Scientist: The target is a DUF4258 domain-containing protein from Bacillaceae.

Target sequence: MMVLYSLHAKQRMNLRVISETEIKNALEHGRVIKTQEDGCIVVHHNRVRVVFAINQQQVTIVTVMPDKAFEKQVKRLAKKEKLTMKQATKKLKDIA

Starting nanobody, numbered sequentially: QVQLQESGGGLVQAGGSLRVSCAASGRISSFKVVAWFRQAPGKEREFLAAMYEEGVTAYGDSVRGRFTISRDYAKNSVDLQLDGLRPEDTAVYYCAAKYSRNVYVPPDSFAYWGQGTQVTVSS

Predicted complex (target, then binder):
């Protein structure tokens, strides 16, 4: 199975510190939450949600987003320890 | 080992409808994913629709809005309603299933396959 990443998805991955490994784990083990009107599928696994399309036997990652509860923890830690959102995200990922 | 069997294929005029059904020798609801594919002569097997856990469904681009996948608990089946049929929908329709939660729908991700049912749409 070939997995392609849109430019938007790559930008979101960098911004939210979401790895290709986390995305592939979501596709392999995640729970399908819904299908959007354009046919894209939303899957949730651990701290991430992945929006993807299947087209002619390939998978295109359209966008990614963090779980809202995880983002709240990131915000709290960033404020408490005077970290950037990325620094706090990396710290919380490593603890888990 | 659980076996899948399709039924409901046949000959229909363009614009018509058919319902194809996928039954299993065991409980079909035990599968994590049940999907429908089709294969026309000289073409690769094409993904049509999938039924995931909790009733979440997905559709291929070519059939979205025309085909509907559903679960019939009373008949222990996963059905595909084929509406607005066109001659290009002529194909063998296959049911596939897996116990894996893997959300991919390529044919090689499915361990269980039926033998197929022919759908022929005349103009």
């Amino acid at each position: 199975m070939m997995v392609l990443y849109s430019l938007h998805a790559k930008q979101r991955m960098n911004l939210r510190v979401i790895s290709e490994t986390e995305i592939k784990n979501a596709l392999e083990h995640g729970r399908v939450i819904k299908t959007q009107e354009d046919g894209c599928i939303v899957v949730h696994h651990n701290r991430v949600r992945v929006v993807f399309a299947i087209n002619q036997q390939q998978v295109t990652i359209v966008t990614v987003m963090p779980d809202k509860a995880f983002e709240k923890q990131v915000k709290r830690l960033a404020k408490k320890e005077k970290l950037t959102m990325k620094q706090a995200t990396k710290k919380l990922k490593d603890i888990a | 080992q659980v076996q899948l069997q399709e039924s409901g294929g046949g000959l229909v005029q363009a614009g018509g409808s058919l319902r194809v059904s996928c039954a299993a020798s065991g409980r079909i609801s035990s599968f994590k994913v049940v999907a429908w594919f089709r294969q026309a002569p000289g073409k690769e097997r094409e993904f049509l629709a999938a039924m995931y856990e909790e009733g979440v469904t997905a559709y291929g681009d070519s059939v979205r809005g025309r085909f509907t996948i559903s679960r019939d608990y009373a008949k222990n089946s996963v059905d595909l309603q084929l509406d607005g049929l066109r001659p290009e929908d002529t194909a063998v329709y296959y049911c596939a299933a897996k116990y894996s939660r893997n959300v991919y729908v390529p044919p090689d991700s499915f361990a269980y396959w039926g033998q197929g049912t022919q759908v022929t749409v005349s103009s």

Colleague: Every structure and outcome here reflects how a model predicts the interface, and none is a laboratory measurement.

Scientist: What happens with Tyr52 to Leu, in the binder's CDR2?

Colleague: It is predicted to bind worse. Tyr52 rests against the target's Val32, but with leucine the model cannot place the binder reliably. A shorter, branched side chain may cover that strand less well than a flat ring.

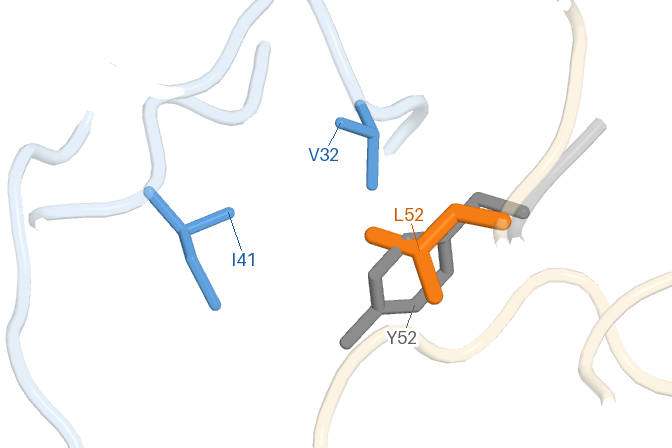
Tyr52 to Leu near target Val32 and Ile41, with the old side chain gray, the new one orange and target residues blue. The close-ups each come from a single predicted structure, whose polar contacts are dashed; only those that persist from model to model count as bonds in the text.

Scientist: And Tyr52 to Leu together with Tyr104 to Arg and Pro106 to Tyr in CDR3?

Colleague: Predicted binding is again worse, with no dependable placement. Tyr104 lies against the target's Met1, Leu27 and Val59, a greasy patch that probably suits a charged arginine poorly, while Pro106 only grazes target Gln57. The leucine is unfavorable by itself, so neither CDR3 swap can be judged separately.

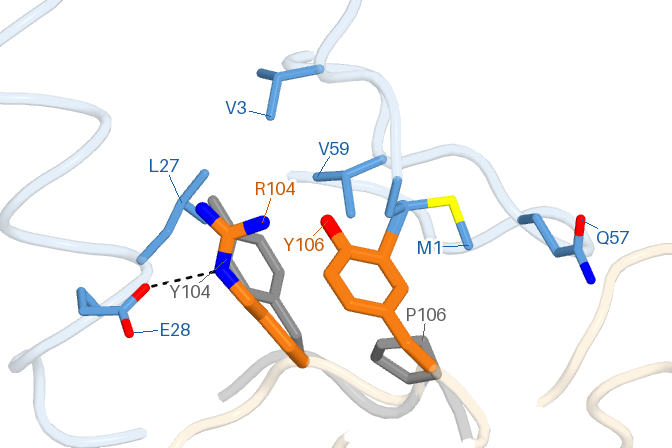
Tyr104 to Arg and Pro106 to Tyr, with target Met1, Val3, Leu27, Glu28, Gln57 and Val59.

Scientist: What about Ala58 to Asn in CDR2, with Tyr104 to Phe?

Colleague: This variant is predicted to bind far better and becomes the best design so far. Asn58 keeps alanine's contact with target Ile41 and adds a hydrogen bond to the backbone of target Ile54. Phe104 keeps tyrosine's partners and also reaches target Val3; shedding the hydroxyl may suit these nonpolar surroundings.

The binder's framework residues Arg45 and Phe47 gain backbone hydrogen bonds to target Gln56, although binder Thr57 loses its bond to target Thr35, and binder Val103 and Val105 give up some packing. The credit belongs to the swaps as a pair.

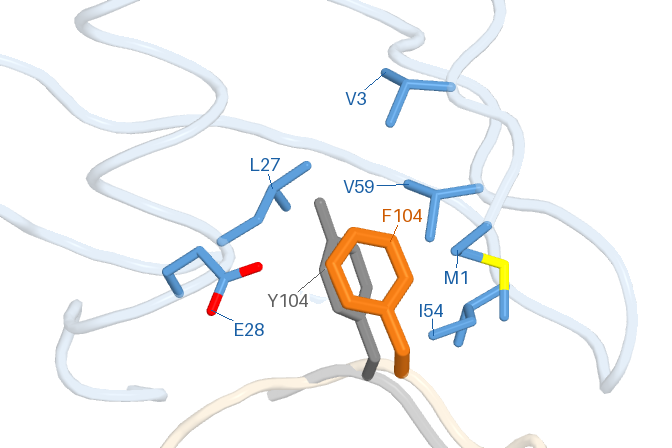
Tyr104 to Phe among target Met1, Val3, Leu27, Glu28, Ile54 and Val59.

Scientist: From there, how do Ser100 to Arg and Pro107 to Ile fare in CDR3?

Colleague: They are predicted to bind far worse, leaving the binder's position uncertain. Ser100 only brushes target Glu28, and Pro107 target Gln56. Such light contacts explain little, though added bulk or the loss of proline's rigidity could disturb the loop.

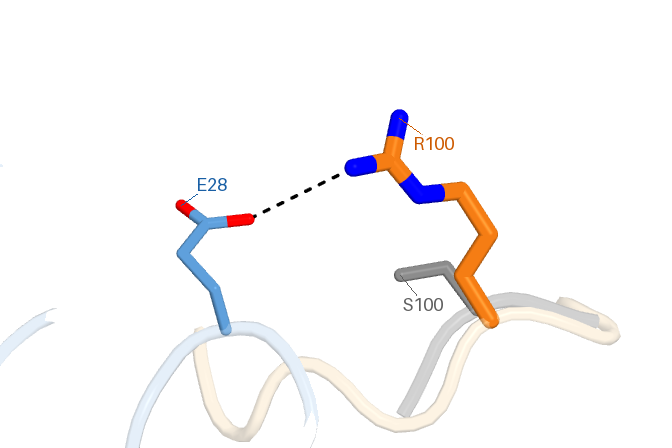
Ser100 to Arg beside target Glu28.

Scientist: Suppose we take Asn58 to Val and Phe104 to Leu.

Colleague: The prediction is worse binding than the best design so far. Val58 still meets target Ile41, but its side chain cannot hydrogen-bond to target Ile54. Leu104 retains the target's Met1, Leu27 and Val59 but misses Val3. Binder Arg45 also loses its bond to target Gln56, and bonds gained by binder Glu44 and Thr57 apparently don't compensate. Either swap could be responsible.

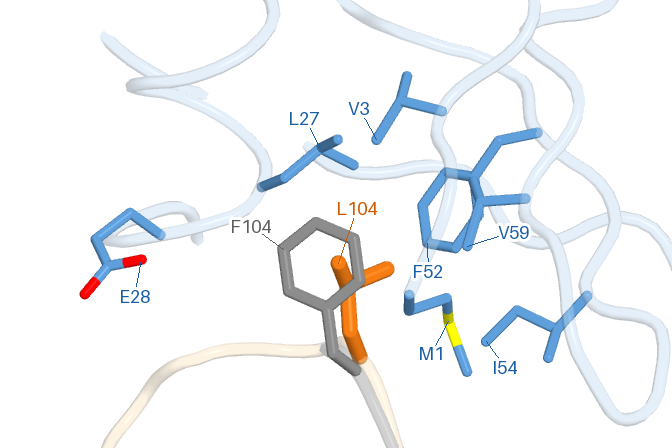
Phe104 to Leu, with target Met1, Val3, Leu27, Glu28, Phe52, Ile54 and Val59.

Scientist: What of Asp108 to Ser, Ser109 to Ala and Ala111 to Asp, later in CDR3?

Colleague: That combination is predicted to bind better, and it is carried forward. None of these positions touches the target steadily before or after, so the effect is presumably indirect, perhaps through loop shape. Binder Thr57 regains its backbone bond to target Thr35, while binder Val56 and Val105 pick up target Ile33 and Ile54, respectively. Binder Tyr52 and Val56 leave target Ile41, and Asn58 loses its hydrogen bond, which suggests that bond is dispensable.

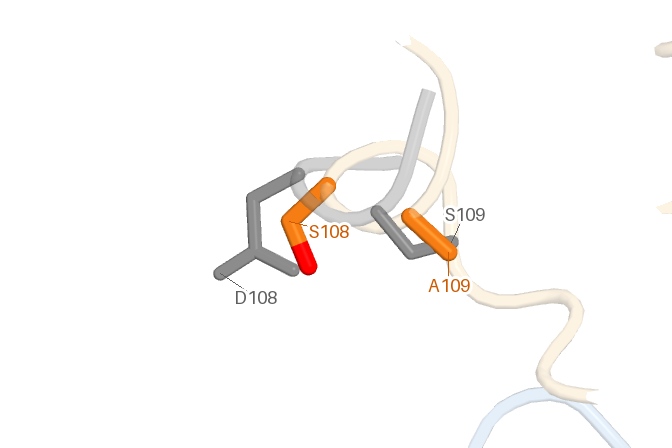
Asp108 to Ser and Ser109 to Ala, with no target residue close enough to be drawn.

Scientist: How about Tyr52 to Arg, Val56 to Tyr and Arg101 to Leu?

Colleague: Binding is expected to be far worse, and no convincing complex emerges. Tyr52 covers target Val32, Val56 lies along the target's Val32, Ile33 and Lys34, and Arg101 leans on target His29. New charge and bulk against that strand could spoil the fit, but the swaps can't be disentangled.

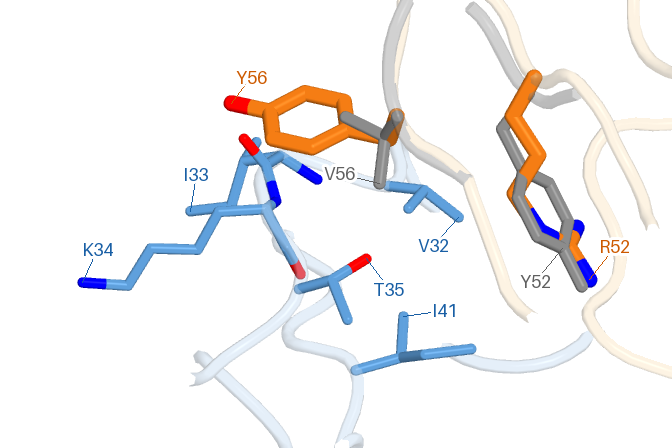
Val56 to Tyr and Tyr52 to Arg, laid onto the earlier design's pose, with target Val32, Ile33, Lys34, Thr35 and Ile41.

Scientist: And Phe104 to Val alone?

Colleague: That one swap is predicted to bind far worse. The ring spans the target's Met1, Leu27 and Val59, whereas with valine the model finds no trustworthy arrangement. Valine is also hydrophobic, so this patch seems to need size and reach as well.

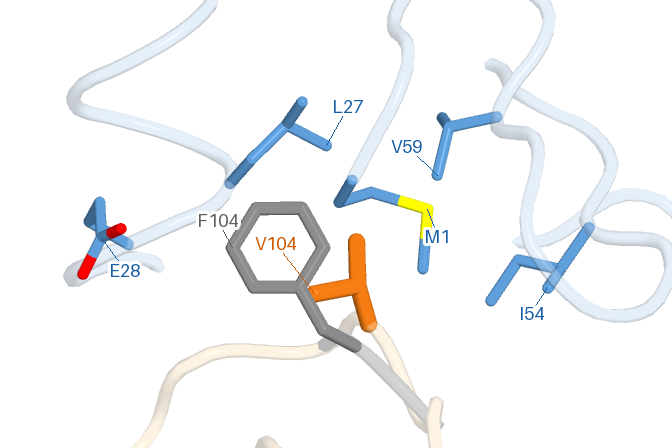
Phe104 to Val, with target Met1, Leu27, Glu28, Ile54 and Val59.

Scientist: What about the conservative swaps Tyr52 to Phe, Val103 to Ile and Phe104 to Leu?

Colleague: Together they give far worse predicted binding and an unresolved placement. Val103 makes a backbone-to-backbone hydrogen bond with target Leu27 and nestles against the target's Leu27, Phe52 and Ile54, where isoleucine might be cramped. The variant also removes the hydroxyl from binder position 52 and the ring from 104, so the cause stays open.

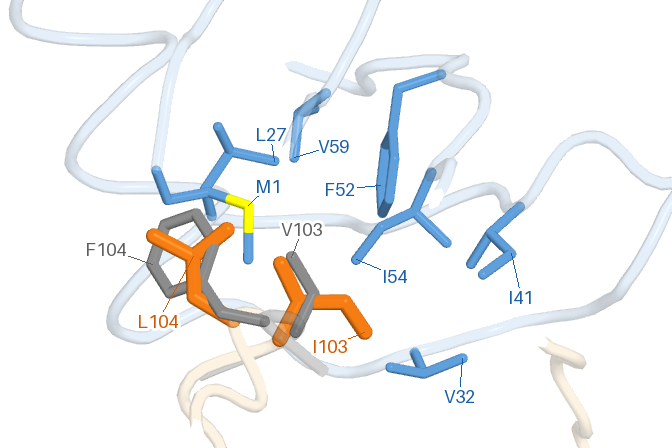
Val103 to Ile and Phe104 to Leu, with target Met1, Leu27, Val32, Ile41, Phe52, Ile54 and Val59.

Scientist: What does Asn102 to Leu do in CDR3?

Colleague: It is predicted to bind far worse. Asn102 sits against target Glu28, and their backbones share a hydrogen bond; with leucine, the docking becomes unreliable. Leucine has the same backbone groups, so I infer that asparagine's polarity or its ease in tight turns matters.

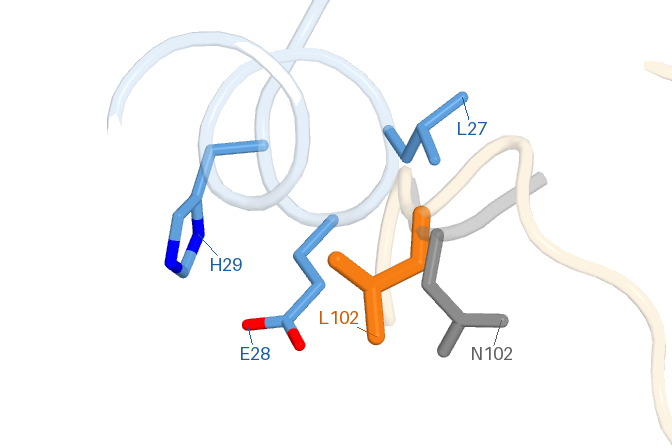
Asn102 to Leu beside target Leu27, Glu28 and His29.

Scientist: Take Glu54 to Asp in CDR2, with Asn58 to Leu and Pro106 to Thr.

Colleague: Far worse binding is predicted, without a settled complex. Binder Glu54 forms a salt bridge with target Arg31, which the shorter aspartate may struggle to reach. Asn58 touches target Ile41, and Pro106 now meets the target's Met1 and Gln56, so changes there could contribute too.

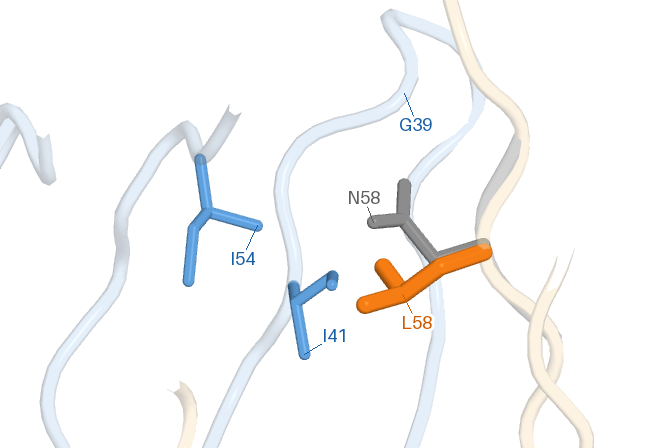
Asn58 to Leu, laid onto the earlier design's pose, with target Gly39, Ile41 and Ile54.

Scientist: And Asn58 to Arg with Val103 to Leu?

Colleague: This pair is also predicted to bind far worse, and the model is unsure where it sits. A long, charged arginine may be awkward against target Ile41, and leucine may not match valine's fit at the target's Leu27, Phe52 and Ile54.

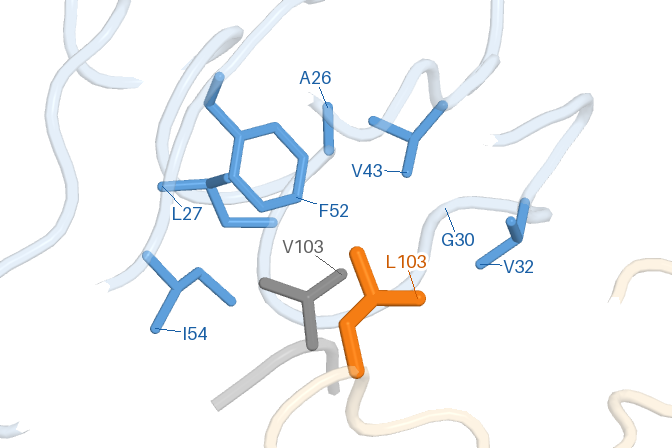
Val103 to Leu among target Ala26, Leu27, Gly30, Val32, Val43, Phe52 and Ile54.

Scientist: What about Pro106 to Asp by itself?

Colleague: It is predicted to bind better, making it the best design so far. Aspartate touches the target's Met1 and Gln56 just as proline does, so the contacts don't explain the gain. A more flexible backbone or the negative charge might help.

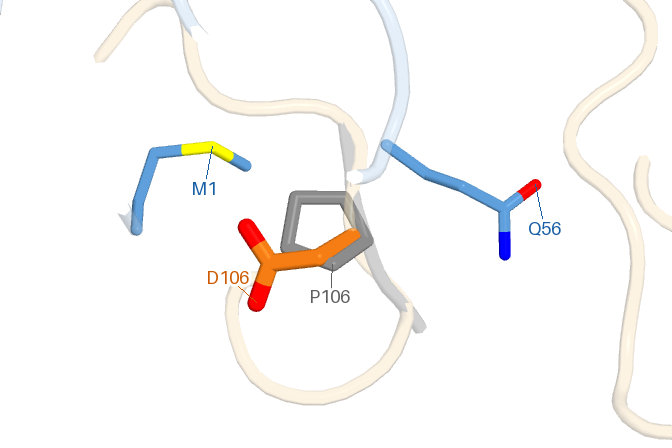
Pro106 to Asp beside target Met1 and Gln56.

Scientist: Then Phe104 to Pro with Asp106 to Asn?

Colleague: Predicted binding is far worse, with no credible placement. Proline removes the ring from the target's Met1, Leu27 and Val59 and constrains the backbone, a likely cost given the valine result. The effect of neutralizing Asp106, beside target Met1 and Gln56, can't be separated.

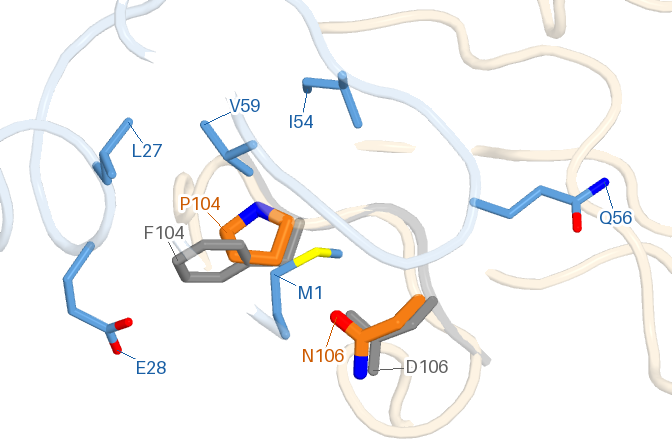
Phe104 to Pro and Asp106 to Asn, with target Met1, Leu27, Glu28, Ile54, Gln56 and Val59.

Scientist: How do Glu53 to Leu in CDR2 and Val105 to Tyr in CDR3 turn out?

Colleague: They are predicted to bind far worse. Glu53 skims the target's Arg31 and Val32, while leucine makes no lasting contact. Val105 touches the target's Ile54 and Asn55; tyrosine keeps Ile54 but trades Asn55 for Ile41. Binder Phe47 loses its backbone bond to target Gln56, and Asp106 loses touch with that residue, so the larger ring may be prying this edge away.

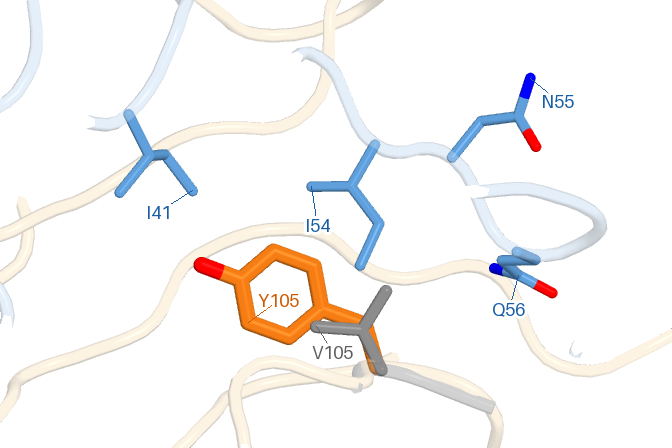
Val105 to Tyr, with target Ile41, Ile54, Asn55 and Gln56.

Scientist: And Ser100 to Asp with Val103 to Leu?

Colleague: The model predicts far worse binding. Asp100, like serine, hardly reaches target Glu28, but brings a like charge near it. Leu103 keeps the backbone bond to target Leu27 and the contact with target Phe52, yet its packing shifts from the target's Leu27 to Val32 and Val43. Binder Val56 also lets go of target Ile33. Repulsion, altered fit or both could be responsible.

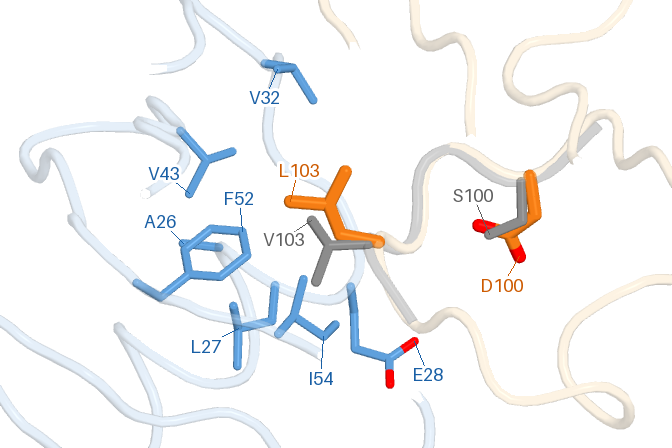
Val103 to Leu and Ser100 to Asp, with target Ala26, Leu27, Glu28, Val32, Val43, Phe52 and Ile54.

Scientist: Which design comes out best overall?

Colleague: The one carrying Ala58 to Asn, Tyr104 to Phe, Pro106 to Asp, Asp108 to Ser, Ser109 to Ala and Ala111 to Asp. It is predicted to bind far better than the start, with a confidently modelled interface.

Its sequence is: QVQLQESGGGLVQAGGSLRVSCAASGRISSFKVVAWFRQAPGKEREFLAAMYEEGVTNYGDSVRGRFTISRDYAKNSVDLQLDGLRPEDTAVYYCAAKYSRNVFVDPSAFDYWGQGTQVTVSS

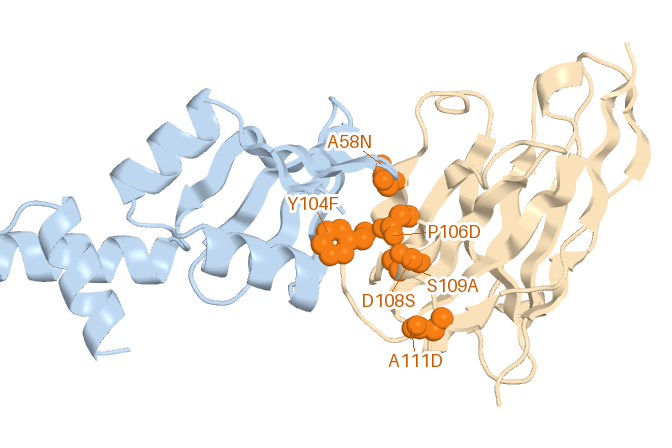
The whole final complex, with the target pale blue, the binder pale orange and side chains that differ from the start as orange spheres.

Scientist: So what does this target want from a binder?

Colleague: The predictions favor a CDR3 with polar Asn102 and compact Val103 bonded to the backbone of the target's Glu28 and Leu27, and a large nonpolar ring, Phe104, over its Met1, Leu27 and Val59. They also favor small Val105 against target Ile54, and aspartate over proline at binder position 106.

In CDR2, they favor aromatic Tyr52 and small Val56 along the target's Val32 strand, Thr57 bonded to target Thr35, and modest-sized Asn58 at target Ile41. Framework Arg45 and Phe47 hold target Gln56.

The clearest things to avoid are leucine at binder positions 52 or 102 and valine at 104. Extra bulk at 56, 103 or 105, or charge at 100, also looks unfavorable, though that evidence comes only from combined swaps.